Mutating an antibody Fv against the putative mRNA interferase YoeB

The starting design is an antibody Fv modelled against a bacterial protein, the putative mRNA interferase YoeB. All structures and binding effects described here are predicted, and none is measured.

Target sequence: MALKAPDGKSTRDAVLAPQCLRDLEYWTRTKPKRARRVFKLVRSTLRDPFDGLGKPEPLRGEFAGSWSRRIDGEHRLIYRVTATRVYFLSARDHY

Starting design: VH: EVKLVESGGGLVQPGGSLTLSCATSGFTVSDYYMYWVRQTPEKRLEWVAYIDGGYKSKYYSDAVKGRFTISRDNAKNTLFLQMSRLKSEDTAVYYCARVTDWGFEYWGQGTSVTVSS VL: DVVMTQTPLSLPVSLGDQASISCRSSQSSVNKLVGNLLHWYLQKPGQSPKLLIYKVSNRFSGVPDRFSGSGSGTDFTLKISRVEAEDLGVYFCSQQLGGPFVTFGGGTKLEIK

Numbering is sequential along each chain. Binder residues are marked heavy or light, and all others belong to the target. The heavy chain meets mostly loops, with heavy Asp52 forming a salt bridge to Arg12 and heavy Asp101 hydrogen-bonding along Thr82 to Thr84. Light CDR-L1 lies over the strand residues Arg80 and Tyr87. Light CDR-L3 pairs its backbone with Val81 and joins heavy Tyr59 against Phe50 and Trp67. This design is the first running best.

For the light S29F variant, predicted affinity holds steady. The CDR-L1 serine has no consistent partner, while phenylalanine rests against Ala64 and its backbone hydrogen-bonds to Arg80. These contacts bring no clear gain, and the mutation is not kept.

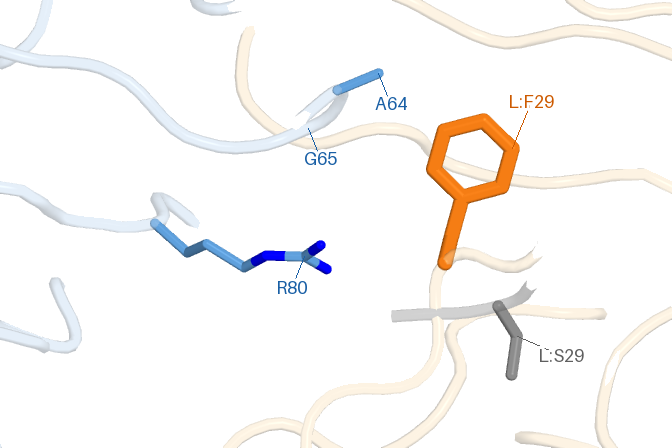
Light S29F near Ala64, Gly65 and Arg80, with the old side chain gray, the new one orange and target residues blue. The close-ups each come from a single predicted structure, whose polar contacts are dashed; only those that persist from model to model count as bonds in the text.

When heavy Y33H/T100L and light G98S/G99P are introduced into the running best, predicted binding is weakened. The variant cannot be placed reliably and is dropped. Heavy Tyr33 had contacted Arg12 and Ala83, while heavy Thr100 and light Gly98 only grazed the target. Proline lacks an amide hydrogen and restricts the backbone, so it may disrupt the pairing of light Gly99 with Val81, though no mutation is isolated.

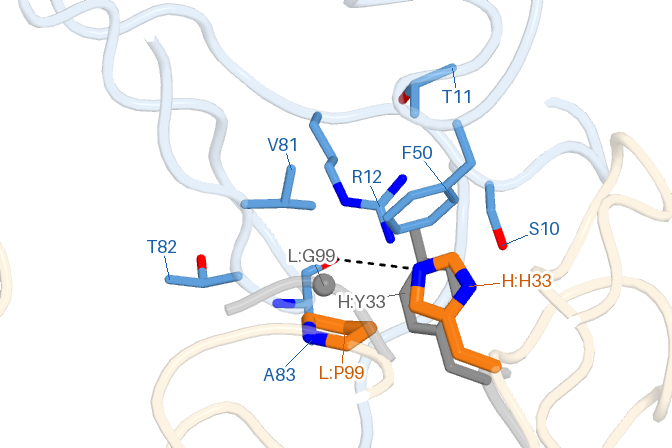
Heavy Y33H and light G99P near Arg12, Phe50 and Val81 to Ala83.

Predicted affinity for the heavy Y33V variant goes up. In CDR-H1, valine gives up the tyrosine's contact with Arg12 and its hydrogen bond to the Ala83 backbone, but still touches Ala83. Heavy Asp101 loses some contact with Ala83, while the backbones of light Ser29 and Leu97 gain hydrogen bonds to Arg80. A compact side chain may let the Fv settle more comfortably. This becomes the running best.

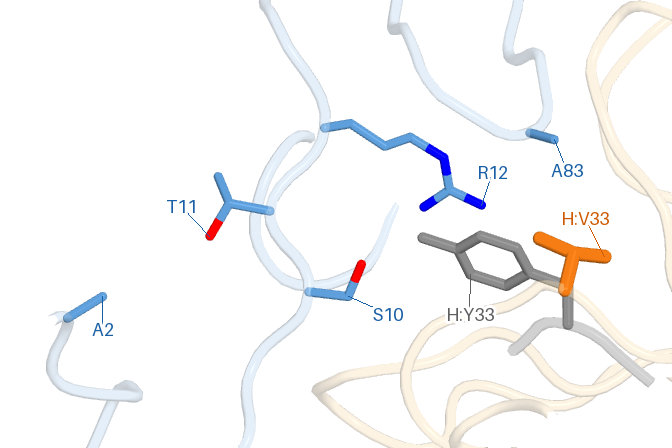
Heavy Y33V near Arg12 and Ala83.

With light G99L, the binder is predicted to grip the target far better. Leucine keeps the glycine's backbone pairing with Val81 and adds side-chain contact with Val81, Thr82 and Ala83. Heavy Asp101 also gains contact with Thr84. The likely benefit is that a nonpolar side chain fills space that glycine left empty. The mutation is carried forward.

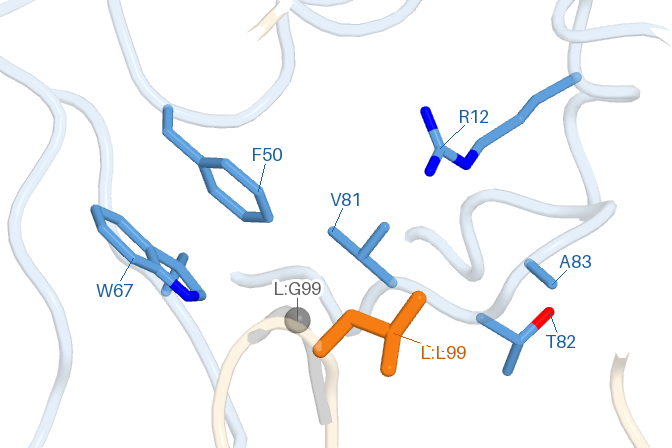
Light G99L near Phe50, Trp67 and Val81 to Ala83.

Heavy G54P is expected to leave binding as is. Glycine and proline alike only brush Ser10 from CDR-H2, so the stiffer residue seems tolerated without adding anything. The running best is unchanged.

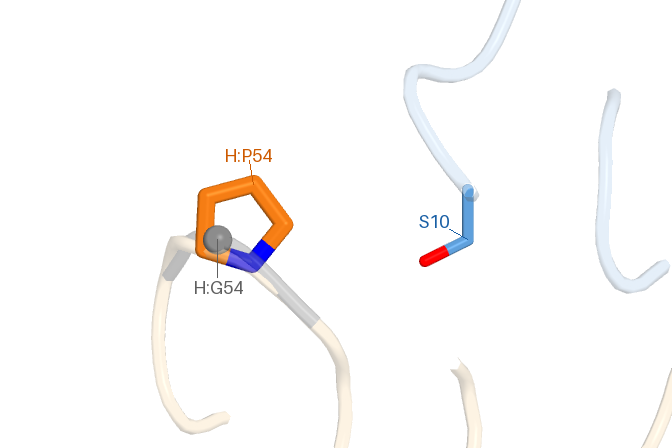
Heavy G54P beside Ser10.

For the variant with heavy Y59E and light L97I/P100A, predicted affinity declines sharply. No dependable bound arrangement emerges, and it is discarded. Heavy Tyr59 and light Pro100 had both covered Phe50 and Trp67, and light Leu97 had touched Ala64. A carboxylate and a small alanine are plausibly poor cover for an aromatic patch, but the individual effects are unresolved.

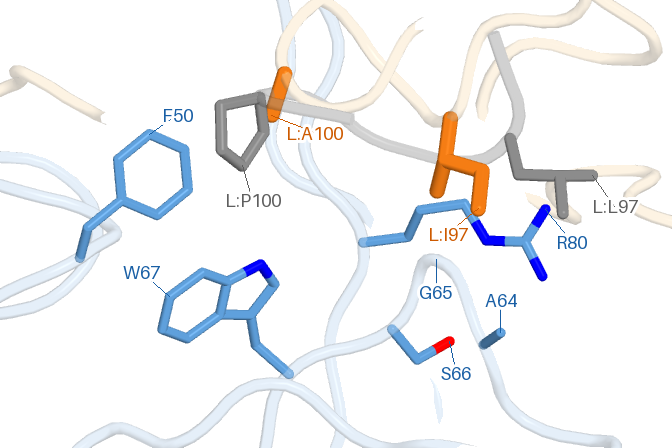
Light L97I/P100A laid onto the earlier design's pose, near Phe50, Ala64, Trp67 and Arg80.

When light S29K is introduced, predicted binding is essentially unchanged. Serine skims Arg80, whereas lysine reaches Glu62 and forms a salt bridge. Such a pair may only repay the cost of shedding water and ordering a flexible side chain. It is not kept.

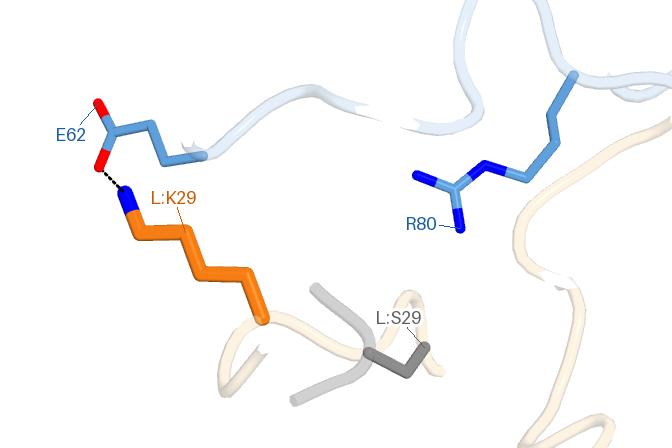
Light S29K near Glu62 and Arg80.

Predicted affinity for the light S29F/V34I/L97G variant goes up. Light Phe29 lies against Ala64 and Gly65, with a backbone hydrogen bond to Arg80. Light Ile34 keeps valine's contacts with Arg80 and Tyr87, while light Gly97 gives up leucine's contact with Ala64 and its bond to Arg80. Light Leu37 now meets Thr82, and the light Leu99 backbone bonds to Trp67. Since S29F alone was neutral earlier, removing the leucine may give the ring room, but that is an inference. All three enter the running best.

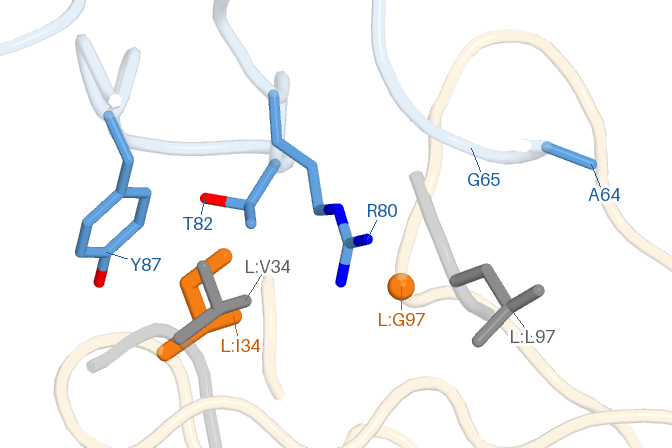
Light V34I/L97G near Ala64, Gly65, Arg80 and Tyr87.

With heavy Y32W/S57T and light L33A, the modelled grip is worse. Heavy position 32 has no lasting contact either way. Heavy Thr57 adds contact with Phe50 but lacks serine's hydrogen bond to Asp48. Light Ala33 still touches Tyr87 but falls short of Ala17, which leucine reached. Either loss could matter, and the candidate is set aside.

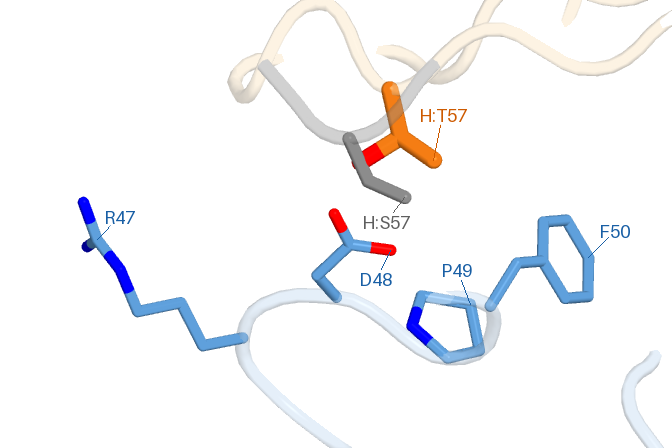
Heavy S57T near Asp48 and Phe50.

Heavy G53Y/D101K with light G97E is expected to weaken binding. Heavy Tyr53 makes new contacts with Ser10 and Arg12, and light Glu97 stays as marginal as glycine. Heavy Lys101 loses the aspartate's hydrogen bonds along Thr82 to Thr84, plausibly because a long donor cannot replace a short acceptor. Heavy Val33, Tyr50 and Ser57 also lose interactions, so the damage may have several sources. None of the mutations is kept.

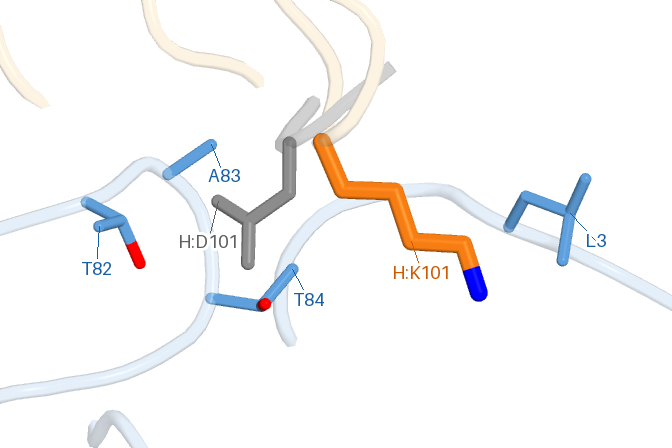
Heavy D101K near Thr82, Ala83 and Thr84.

For heavy G54P on the current running best, predicted affinity holds steady. Glycine has no stable contact here, while proline meets Ala5 and Lys9, and heavy Tyr55 also reaches Ala5. The added contact with this loop yields no clear benefit, and glycine stays.

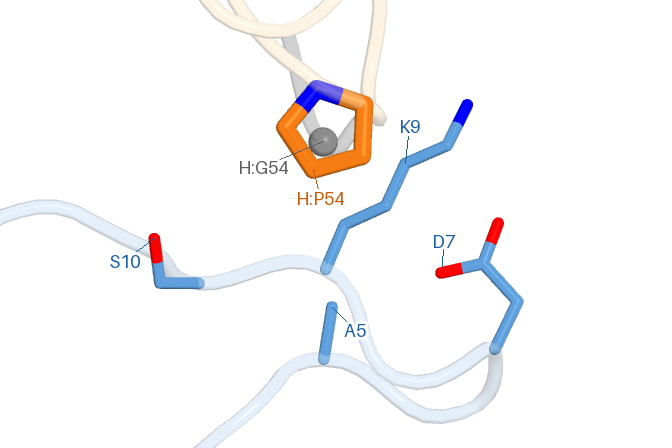
Heavy G54P near Ala5, Lys9 and Ser10.

When heavy W102F and light L33I/L99Y/F101M are introduced, predicted binding is greatly weakened. Heavy position 102 stays clear of the target, and light Ile33 keeps leucine's partners. Light Tyr99 reaches Phe50 but loses the backbone pairing with Val81, perhaps because the ring is too bulky. Light Met101 retains Pro58 but loses phenylalanine's aromatic contact with Trp67. Light Leu37 leaves Thr82, although light Asn31 and Ile34 gain contacts. The CDR-L3 losses are the likeliest cause, and the candidate is dropped.

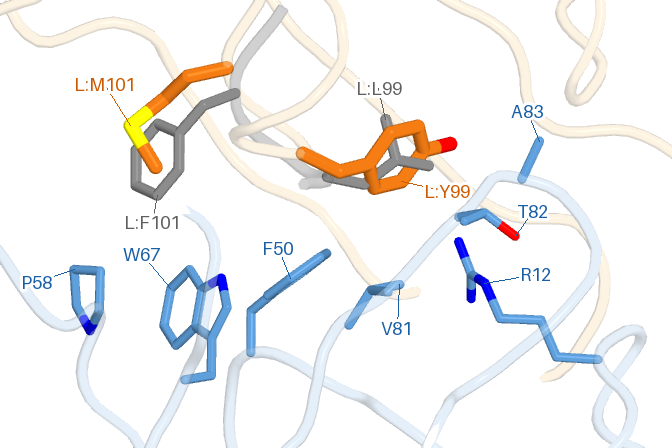
Light L99Y/F101M near Phe50, Pro58, Trp67 and Val81.

Predicted affinity for the variant with heavy D31W/W102I and light I34Y/G97E goes down steeply. Its position on the target is uncertain, and it is not kept. Of the replaced residues, only light Ile34 had substantial contact, with Arg80 and Tyr87. Tyrosine might crowd that site, but the contacts cannot establish a cause.

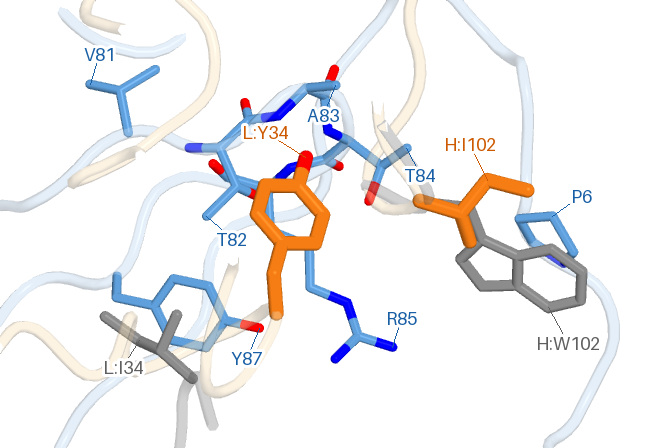
Light I34Y and heavy W102I laid onto the earlier design's pose, near Val81 to Arg85 and Tyr87.

With heavy D52A/G54P/V99L and light N31H, the binder is predicted to grip better. Heavy Ala52 gives up the Arg12 salt bridge, and heavy Pro54 settles against Ala5 and Thr11. Heavy Leu99 in CDR-H3 makes fuller contact with Ala83 than valine did, while light Leu99 loses its contact there. Light His31 rests on Leu89, which asparagine only skimmed, and heavy Asp31 gains contact with Lys9. G54P alone was neutral, so the gain presumably needs at least one of the others. All four are carried forward.

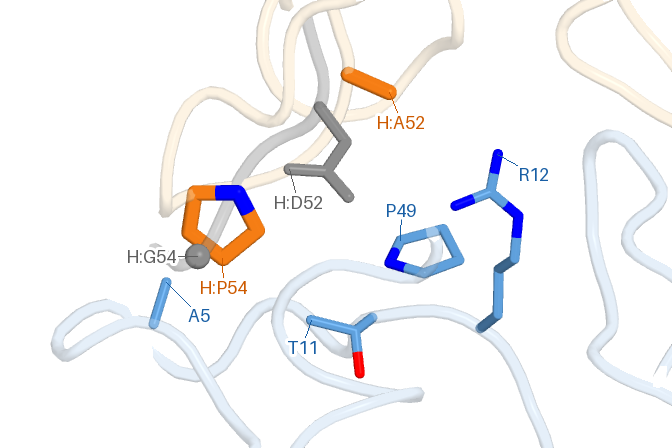
Heavy D52A/G54P near Ala5, Thr11 and Arg12.

Heavy D31Y/Y59P/T100Y is expected to weaken binding. Heavy Tyr31 trades a salt bridge with Lys9 for contacts with Lys4, Gly8 and Ser10. Heavy Pro59 keeps Phe50 but loses Trp67, and heavy Tyr100 meets Thr84 where threonine grazed Ala83. The Fv shifts, bringing heavy Tyr55 and Lys56 to Asp48 as heavy Ser57 loses contact there. The new contacts apparently do not repay the losses, and the running best stands.

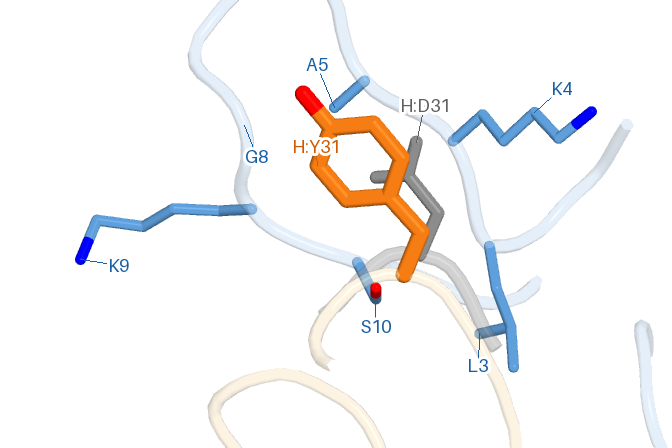
Heavy D31Y near Lys4, Gly8, Lys9 and Ser10.

For the light P100Y variant, predicted affinity declines sharply, and no trustworthy complex is obtained. Proline had nestled against Phe50 and Trp67. Both tyrosine here and alanine in an earlier combination fare badly, suggesting that proline's compact ring and backbone restraint suit this spot. Proline stays.

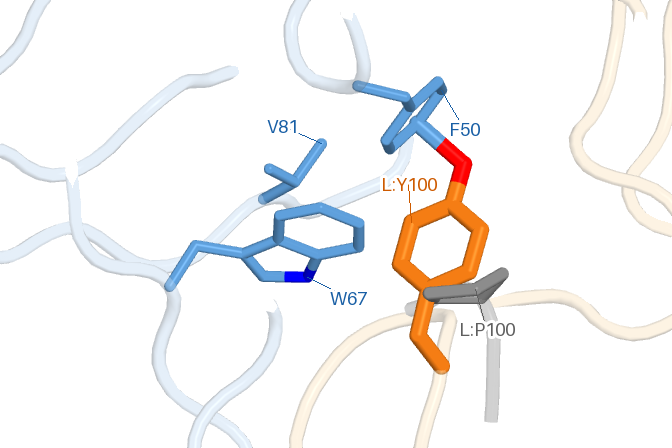
Light P100Y near Phe50, Trp67 and Val81.

When heavy Y50R/Y55R/S57R is introduced, predicted binding is greatly weakened. Heavy Arg50 keeps Phe50 but loses tyrosine's hydrogen bond to Arg12. Heavy Arg55 loses the bonds to the Ala2 and Lys4 backbones and brings positive charge close to Arg12 and Arg47. Heavy Arg57 swaps a hydrogen bond to Asp48 for one to the Arg47 backbone. Light Leu99 also loses its pairing with Val81. Charge repulsion and lost hydrogen bonds probably both contribute, and the candidate is discarded.

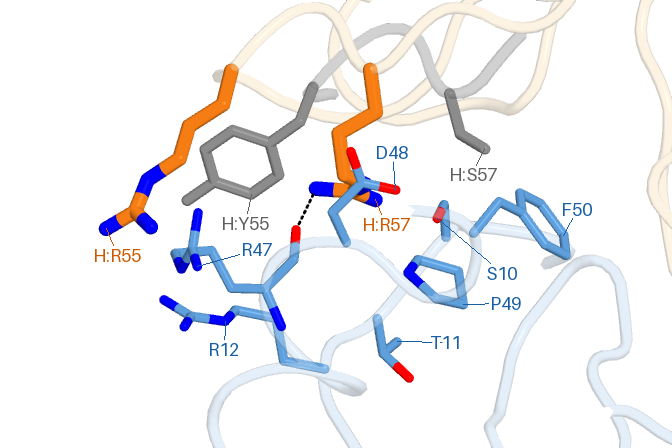
Heavy Y55R/S57R near Arg12, Arg47 and Asp48.

The overall best design carries heavy Y33V/D52A/G54P/V99L and light S29F/N31H/V34I/L97G/G99L. It is predicted to bind far better than the start, with a confidently modelled interface.

Final design: VH: EVKLVESGGGLVQPGGSLTLSCATSGFTVSDYVMYWVRQTPEKRLEWVAYIAGPYKSKYYSDAVKGRFTISRDNAKNTLFLQMSRLKSEDTAVYYCARLTDWGFEYWGQGTSVTVSS VL: DVVMTQTPLSLPVSLGDQASISCRSSQSFVHKLIGNLLHWYLQKPGQSPKLLIYKVSNRFSGVPDRFSGSGSGTDFTLKISRVEAEDLGVYFCSQQGGLPFVTFGGGTKLEIK

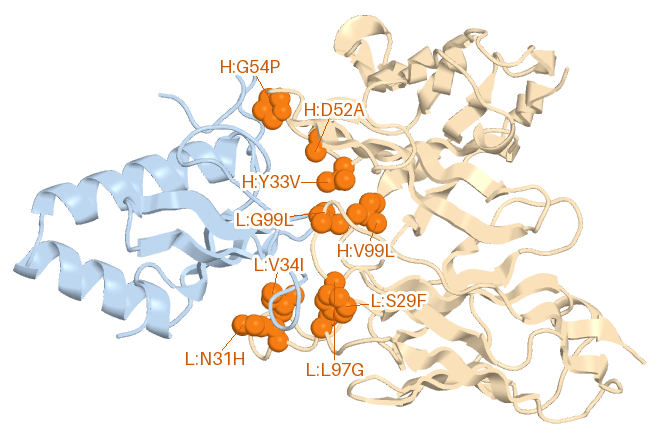
The final complex, with the target pale blue, the binder pale orange and side chains that differ from the start as orange spheres.

Against this target, the predictions favor close nonpolar cover of Phe50, Trp67 and the stretch from Val81 to Ala83. The clearest evidence, from single mutations, supports leucine at light 99 with its backbone paired to Val81, compact valine at heavy 33, and proline at light 100. Combined mutations suggest keeping aromatic rings at heavy 59 and light 101 against Trp67, and aliphatic side chains at light 33 and 34 over Tyr87. They also support phenylalanine at light 29 together with glycine at light 97.

The favored polar contacts, also inferred from combinations, are heavy Asp101 with Thr82 to Thr84, heavy Ser57 with Asp48, heavy Asp31 with Lys9, and the hydrogen bonds of heavy Tyr50 and Tyr55. The salt bridge to Arg12 appears dispensable, and one to Glu62 adds no predicted affinity. The predictions argue against bulky rings at light 99 or 100, uncovering Trp67, and placing positive charge beside Arg12 and Arg47.